Antibody variants against a Leuconostoc bacteriocin immunity protein

The target is a bacteriocin immunity protein from Leuconostoc, or possibly one domain of it.

Target sequence: MNSQKQQLWDNMSVLVTDNTLSEMEKEILGIANKALRGGLDEEMIAIDLKHELSFLSSNQPLSKNMGPFLTELSRLYLDYDRRDNMSI

Starting antibody Fv: VH: QITLKESGPTLVKPTQTLTLTCTFSGFEDWLRFGAVSWIRQPPGKALEWLASINSDDGKSYNPSLKSRLTVTKDTSKNQVVLTMTNMDPVDTATYYCAREVGSQIGYWGQGTLVTVSS VL: DIQMTQSPSSLSTSVGDRVTITCRASQDISNILAWYQQKPGKAPKLLIYDATRLFSGVASRFSGSGSGTDFTFTISSLQPEDVATYFCQQGYSTPFTFGQGTKLEIK

Here is the predicted structure of the unmutated complex.
Amino acid sequence: MNSQKQQLWDNMSVLVTDNTLSEMEKEILGIANKALRGGLDEEMIAIDLKHELSFLSSNQPLSKNMGPFLTELSRLYLDYDRRDNMSI
Amino acid sequence: QITLKESGPTLVKPTQTLTLTCTFSGFEDWLRFGAVSWIRQPPGKALEWLASINSDDGKSYNPSLKSRLTVTKDTSKNQVVLTMTNMDPVDTATYYCAREVGSQIGYWGQGTLVTVSS
Amino acid sequence: DIQMTQSPSSLSTSVGDRVTITCRASQDISNILAWYQQKPGKAPKLLIYDATRLFSGVASRFSGSGSGTDFTFTISSLQPEDVATYFCQQGYSTPFTFGQGTKLEIK
Repeated sequence: MNSQKQQLWDNMSVLVTDNTLSEMEKEILGIANKALRGGLDEEMIAIDLKHELSFLSSNQPLSKNMGPFLTELSRLYLDYDRRDNMSI
Repeated sequence: QITLKESGPTLVKPTQTLTLTCTFSGFEDWLRFGAVSWIRQPPGKALEWLASINSDDGKSYNPSLKSRLTVTKDTSKNQVVLTMTNMDPVDTATYYCAREVGSQIGYWGQGTLVTVSS
Repeated sequence: DIQMTQSPSSLSTSVGDRVTITCRASQDISNILAWYQQKPGKAPKLLIYDATRLFSGVASRFSGSGSGTDFTFTISSLQPEDVATYFCQQGYSTPFTFGQGTKLEIK
């Protein structure tokens, strides 16, 4: 894992405790952080995390401090915003 | 290490309902995160996607089979269940549960062969 | 439904050779295409996702390219353990669909 990716995940571990985030945002980040610490593949976690946050944001705006994180996540791990894995 | 295992009957008579259970191990929160799919493969033929269920219980079904399929999950048991009604000999296949990664299949169960025969 | 057409349906070649398999989608699927390896009696194994990205733990001799409708899977130097069936899958829209497969053998 390169240093920019490591910094992203370190930033997420701090963001999980940010009381300005919604409970759903903290839960999603908390599950992702637990998965990362449990040794799950970081690229899989990144793809799933972006999907979960995109779904959440379609229902309501994300918290202000989530924006920089999602932008950096998308820059480091995903080439496209077409990571939706469910149809309605 | 994440593992998926399919369980259920290996022999089913025509018209019966098939119920398959996929049990996840290695990470308890997986059903609260990401999506799970069911896929089958008739002997010597191409894979066919059947259904998916995502973290928020959103479900999608192969339209050609939608009237026969139901997918559910129980996050407390780390299980996803597929029900397929009115089984026919042409439904004989190996059935897989799988964990999706961006609509692509990152992890597959070992598969269970279901034979539909009188 | 999006049809996925693979070519060739079978291929016999020598250890060390470069192998190329193609997959064509019946409509634009962006880069949402995966390549799998399946050995007899085993579940498929993900090799390439998002058309070009090597999945974790997969050997670097495997690669993928393409976007839109035309995709290519390559083994740079065939090894004996690469004998398997290979197939593509689009994840762009449901129903997710698979190519019919390419059976790879060593002569």

Numbering is sequential along each chain; H: and L: mark the antibody's heavy and light chains, and target residues have no prefix. All structures and binding effects here are computed predictions, not laboratory measurements.

Round 1. Problem: L:Phe55, in CDR-L2, has no consistent contact with the target. What follows from changing L:Phe55 to Leu? Solution: Predicted affinity rises sharply, and this variant becomes the parent sequence. In a shifted pose, the leucine rests against Glu43 and Met44, while L:Ser56 trades its hydrogen bond to Asp41 for a backbone bond to Glu43. A compact, branched side chain probably fits this helix surface better than a rigid ring.

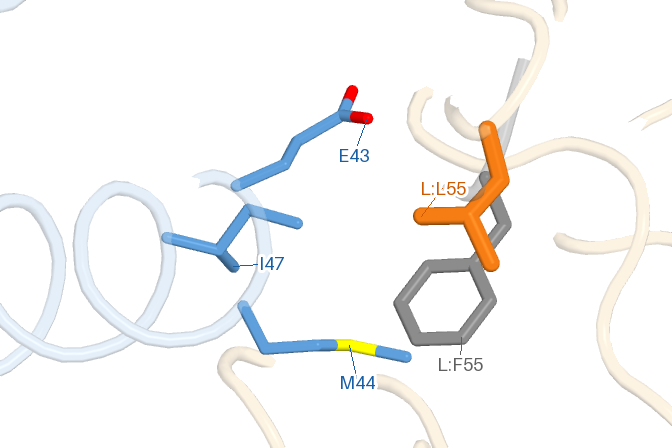
L:Phe55 (gray) to Leu (orange) beside target Glu43, Met44 and Ile47 (blue), with the old binder laid onto the new pose. Throughout, dashed lines are the polar contacts of just the one model drawn; the text counts only contacts that most of the models share.

Round 2. Problem: H:Phe33 in CDR-H1 touches Ile31, Asp48 and Glu52, and H:Val101 in CDR-H3 touches Met44 and Ile47. How do H:Phe33 to Met and H:Val101 to Trp fare together? Solution: Predicted binding is weaker, so the parent sequence stays. Methionine keeps the old contacts and adds Leu49, but tryptophan loses Ile47, the pose moves, and L:Ser56 loses its bond to Glu43. The bulky indole may be responsible, though neither edit is tested alone.

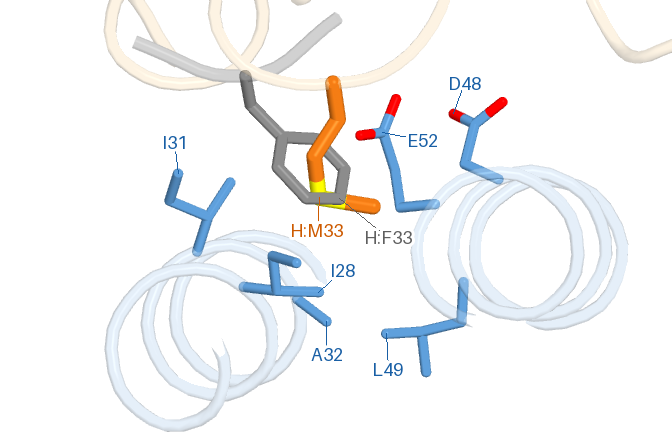
H:Phe33 to Met, with target Ile31, Asp48, Leu49 and Glu52.

Round 3. Problem: Starting from those same residues and contacts, what about H:Phe33 to Leu with H:Val101 to Ile? Solution: The pair brings a predicted gain, and both edits enter the parent sequence. Leucine touches only Ile31, and isoleucine retains Met44 and Ile47. As the pose adjusts, H:Trp30 gains Ala35 and Asp48, and H:Phe27 leaves Ile31 and Lys34 for Gly38. The benefit may come from reseating CDR-H1, but this round cannot assign it to either edit.

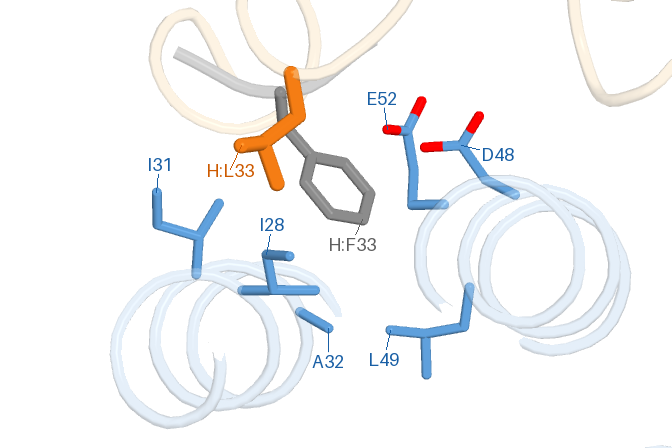
H:Phe33 to Leu, with target Ile28, Ile31, Asp48 and Glu52.

Round 4. Problem: H:Asp56 in CDR-H2 only grazes Phe55. What does reversing its charge, H:Asp56 to Arg, do? Solution: Predicted affinity falls, and the edit is dropped. Arginine forms a salt bridge with Glu52 and lies against Phe55. Both look favorable, so the contacts do not explain the result.

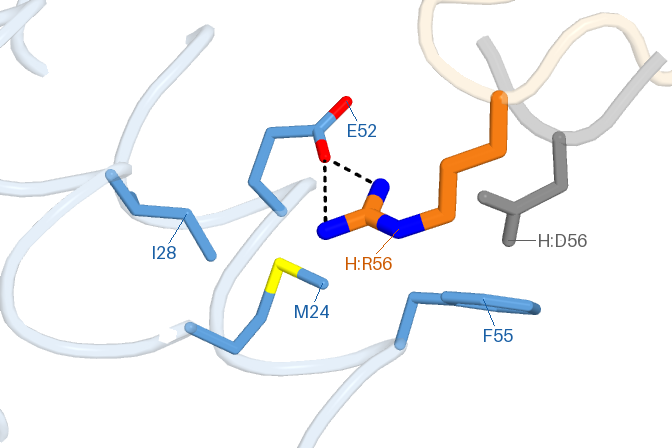
H:Asp56 to Arg, with target Glu52 and Phe55.

Round 5. Problem: In CDR-L2, L:Asp50 brushes Leu78, Asp79 and Tyr80, while L:Arg53 leans on Leu78. What happens with L:Asp50 to Arg and L:Arg53 to Ser? Solution: There is a large predicted loss, and neither edit is kept. The new arginine only skims Leu78, Asp79 and Arg82, and the serine hardly reaches Asp81. Lost packing on Leu78 or a positive charge near Arg82 could contribute.

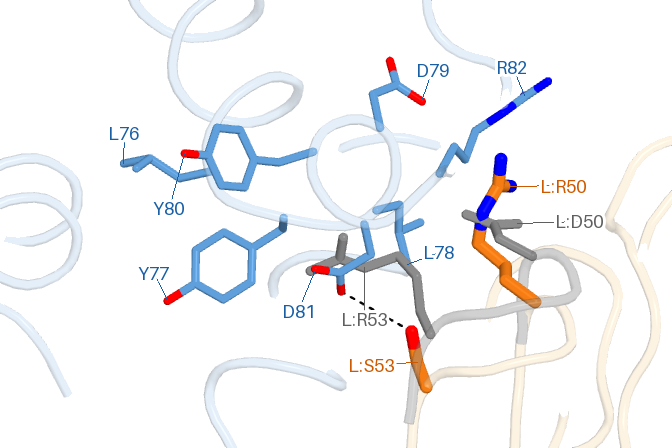
L:Asp50 to Arg and L:Arg53 to Ser, with the target stretch from Leu76 to Arg82.

Round 6. Problem: H:Leu33 touches Ile31, and the framework residue L:Tyr49 lies against Glu43 and Ile47, hydrogen bonding to the former. What comes of H:Leu33 to Tyr plus L:Tyr49 to Trp? Solution: Predicted affinity decreases steeply, and the parent sequence stands. The complex cannot be modelled reliably, so there are no new contacts to interpret. Either larger side chain might crowd the interface.

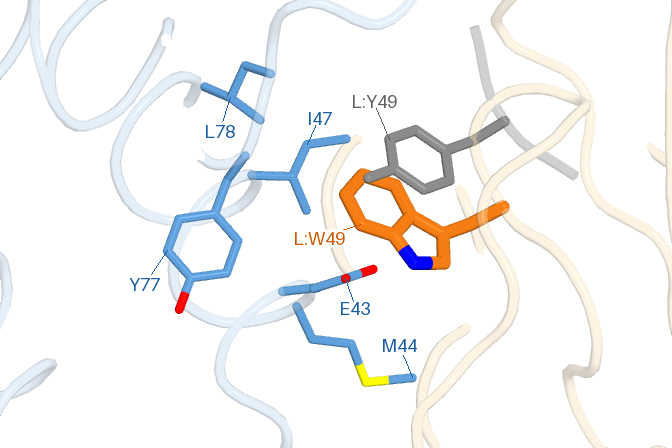
L:Tyr49 to Trp, with target Glu43, Met44 and Ile47.

Round 7. Problem: H:Phe27 in CDR-H1 covers Ala35, Gly38 and Leu40, while H:Gly106 in CDR-H3 scarcely meets Met44. How do H:Phe27 to His and H:Gly106 to Val change things? Solution: The pair is predicted to be strongly deleterious and is set aside. The more polar histidine makes only glancing contacts. Valine reaches Met44, but the pose shifts, and despite some new contacts elsewhere, H:Tyr107 loses Met44, H:Trp30 loses Asp48 and L:Ser56 loses Glu43. Poorer hydrophobic cover and crowding by valine are both plausible causes.

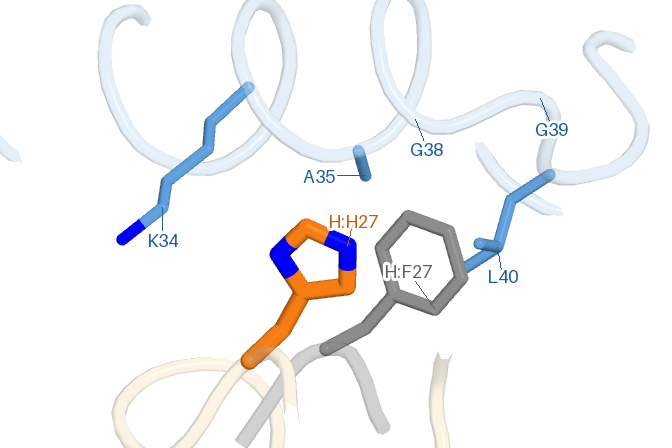
H:Phe27 to His, with target Lys34, Ala35, Gly38 and Leu40.

Round 8. Problem: H:Trp30 in CDR-H1 contacts Ile31, Ala35, Leu40 and Asp48. What is the effect of H:Trp30 to Gly? Solution: Predicted binding is far weaker, so tryptophan stays. No trustworthy pose emerges for the variant. Removing the indole probably leaves a broad, largely hydrophobic patch uncovered, and glycine may also loosen the loop.

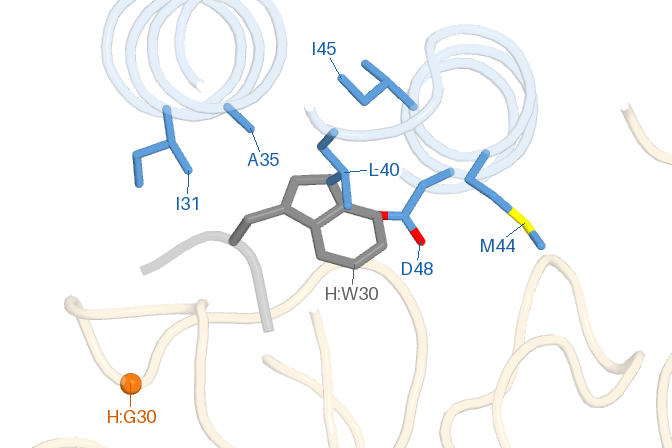
H:Trp30 to Gly, laid onto the earlier design's pose, with target Ile31, Ala35, Leu40 and Asp48.

Round 9. Problem: H:Gly106 sits at the edge of Met44, and L:Asp50 lightly touches Leu78, Asp79 and Tyr80. Where do H:Gly106 to Val and L:Asp50 to Asn lead? Solution: Predicted affinity falls sharply, leaving the parent sequence unchanged. Valine meets Met44, asparagine meets Tyr80, and the heavy chain adds contacts with Asp48 and Glu52. However, H:Tyr107 loses Met44, and Glu43 loses its packing with L:Tyr49 and its bond to L:Ser56. The resemblance to round 7 suggests that valine displaces its neighbors, although neither round isolates it.

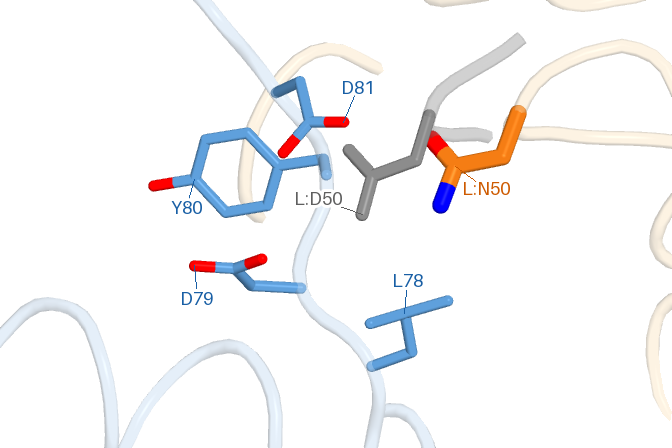
L:Asp50 to Asn, with target Leu78, Asp79 and Tyr80.

Round 10. Problem: With H:Gly106 near Met44 and L:Tyr49 engaging Glu43 and Ile47, what do H:Gly106 to Met and L:Tyr49 to Phe bring? Solution: A large predicted loss rules out the pair. The binding pose is too uncertain to read. Phenylalanine lacks the hydroxyl that can bond to Glu43, and methionine may not fit where glycine sits; either could matter.

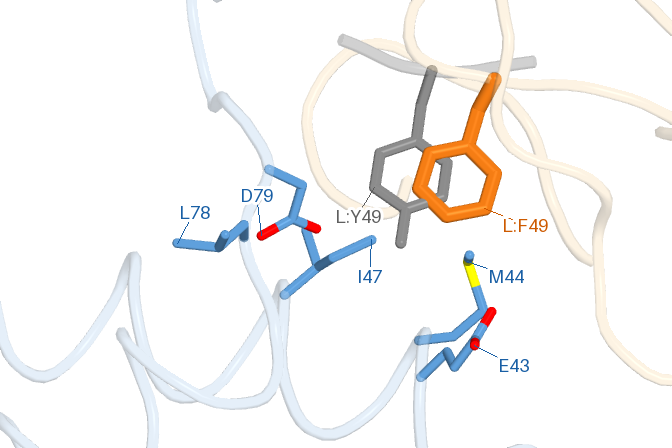
L:Tyr49 to Phe, with target Glu43, Met44 and Ile47.

Round 11. Problem: H:Asp29 in CDR-H1 touches Ile31 and forms a salt bridge with Lys34, while L:Ile32 in CDR-L1 rests on Tyr80. What about H:Asp29 to Glu with L:Ile32 to Val? Solution: The pair is predicted to be roughly neutral and is not carried forward. Glutamate preserves the aspartate's interactions, whereas valine has no lasting contact. The salt bridge seems to tolerate either acid, and the Tyr80 contact may be worth little.

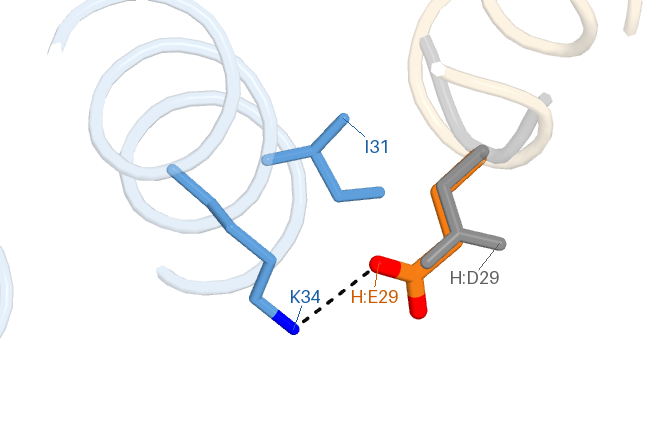
H:Asp29 to Glu, with target Ile31 and Lys34.

Round 12. Problem: H:Arg99 in CDR-H3 forms a salt bridge with Asp48. How does H:Arg99 to His compare? Solution: Predicted affinity decreases greatly, and arginine is retained. Histidine finds no stable partner, and the pose moves, separating H:Phe27 from Gly38, H:Asp29 from Ile31 and H:Trp30 from Ala35. Being shorter and mostly uncharged, histidine probably cannot replace a bridge that also helps position CDR-H1.

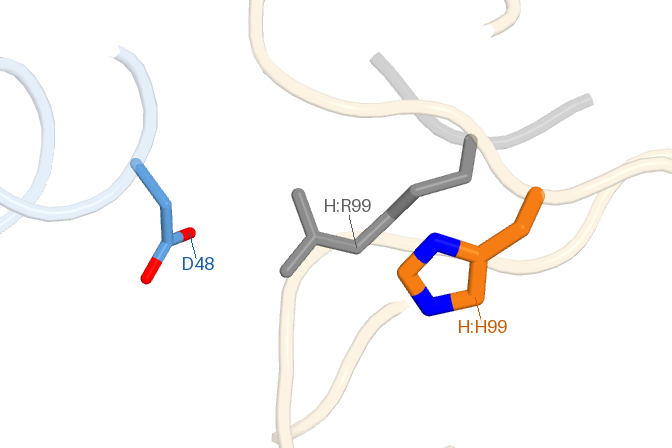
H:Arg99 to His, with target Asp48.

Round 13. Problem: L:Ile32 lies against Tyr80. What results from L:Ile32 to Leu? Solution: Predicted affinity is about the same, and the parent sequence keeps isoleucine. Leucine touches Tyr80 too. Together with round 11, this suggests a tolerant position where the exact aliphatic shape matters little.

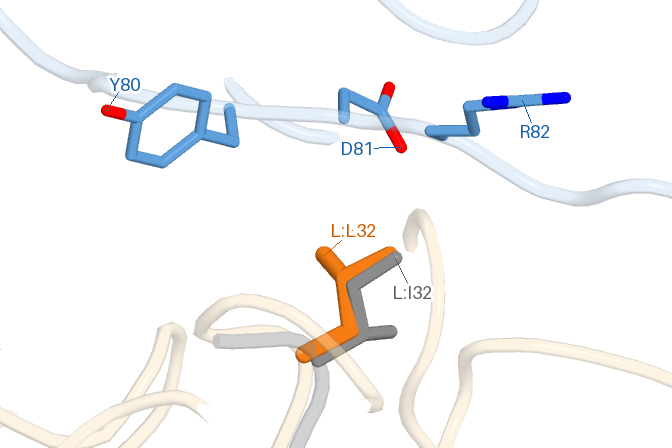
L:Ile32 to Leu, with target Tyr80, Asp81 and Arg82.

Round 14. Problem: H:Leu33 contacts Ile31, and L:Tyr49 hydrogen bonds to Glu43 while covering it and Ile47. How do H:Leu33 to Ile and L:Tyr49 to Arg fare? Solution: Predicted binding is weaker, and both edits are dropped. Isoleucine still meets Ile31, and arginine keeps the packing and forms a salt bridge with Glu43, but L:Ser56 loses its bond to that glutamate. A flexible charged chain may be a poor substitute for the ring, though the altered branching at H:33 could also contribute.

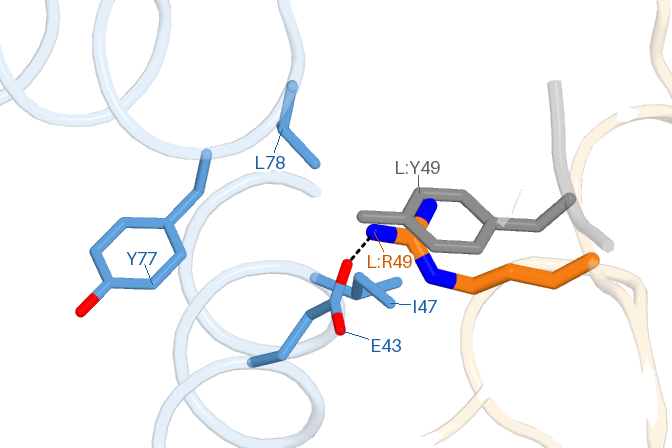
L:Tyr49 to Arg, with target Glu43 and Ile47.

Round 15. Problem: H:Ile101 sits against Met44 and Ile47. What does H:Ile101 to Val, the starting residue, do? Solution: Predicted affinity increases, making this the parent sequence. Valine keeps those contacts and adds Asp48, perhaps because the smaller side chain settles closer to the helix. The design now differs from that of round 1 only by H:Phe33 to Leu, which points to leucine as the source of the predicted gain in round 3.

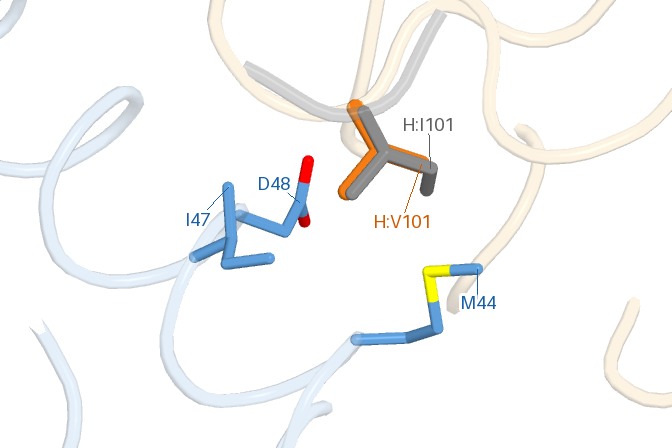
H:Ile101 to Val, with target Met44, Ile47 and Asp48.

Round 16. Problem: H:Val101 now touches Met44, Ile47 and Asp48. What follows from H:Val101 to Tyr? Solution: The edit is predicted to be strongly deleterious, so valine stays. Tyrosine reaches the same residues and H:Leu33 gains Glu52, so the contacts alone do not account for the loss. Limited room is a reasonable inference, consistent with the isoleucine and tryptophan variants.

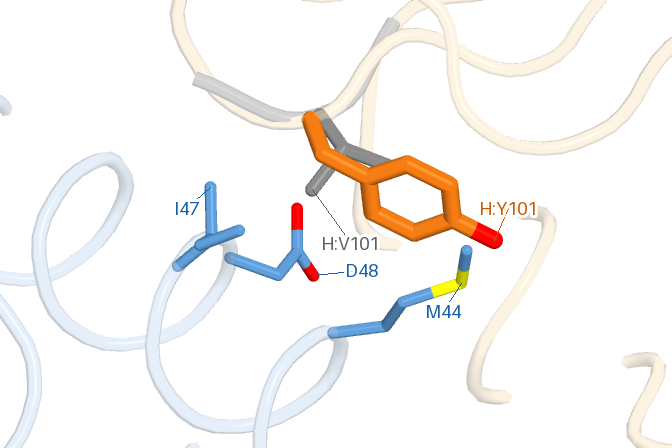
H:Val101 to Tyr, with target Met44, Ile47 and Asp48.

The best design is that of round 15, which differs from the start by H:Phe33 to Leu and L:Phe55 to Leu. Its predicted binding is far stronger than the starting antibody's, and its interface is modelled with confidence.

Final sequence: VH: QITLKESGPTLVKPTQTLTLTCTFSGFEDWLRLGAVSWIRQPPGKALEWLASINSDDGKSYNPSLKSRLTVTKDTSKNQVVLTMTNMDPVDTATYYCAREVGSQIGYWGQGTLVTVSS VL: DIQMTQSPSSLSTSVGDRVTITCRASQDISNILAWYQQKPGKAPKLLIYDATRLLSGVASRFSGSGSGTDFTFTISSLQPEDVATYFCQQGYSTPFTFGQGTKLEIK

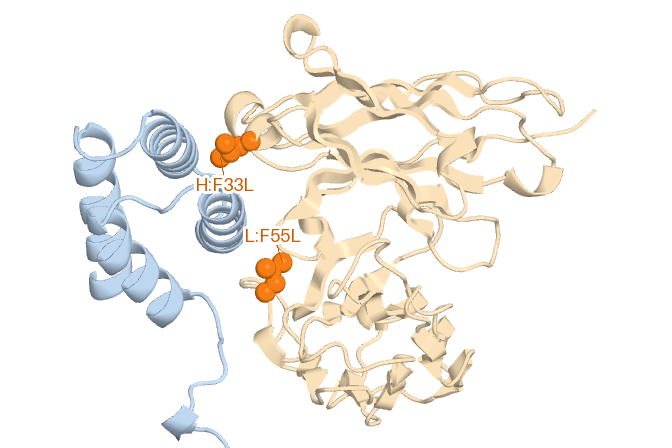
The whole final complex, with the target in pale blue, the binder in pale orange and side chains that differ from the start as orange spheres.

What, then, does this target want from a binder? The predictions favor hydrophobic cover from Ile31 across Ala35 to Leu40, supplied by aromatic H:Phe27 and H:Trp30, with H:Leu33 beside Ile28 and Ile31. Around Met44 and Ile47, they favor compact aliphatic side chains, H:Val101 and L:Leu55, alongside H:Tyr107. Polar partners complete the modelled site: H:Arg99 for Asp48, an acid at H:29 for Lys34, L:Tyr49 and the L:Ser56 backbone for Glu43, and L:Arg53 for the Tyr77 backbone.

The predictions disfavor stripping H:Trp30, breaking the H:Arg99 salt bridge, enlarging H:Val101 or placing arginine at H:56. Replacing H:Phe27, H:Gly106, L:Tyr49, L:Asp50 or L:Arg53 also looks risky, although that evidence comes only from paired edits. Added contacts and salt bridges do not reliably raise predicted affinity, and the favored side chains appear to be those that fit without displacing their neighbors.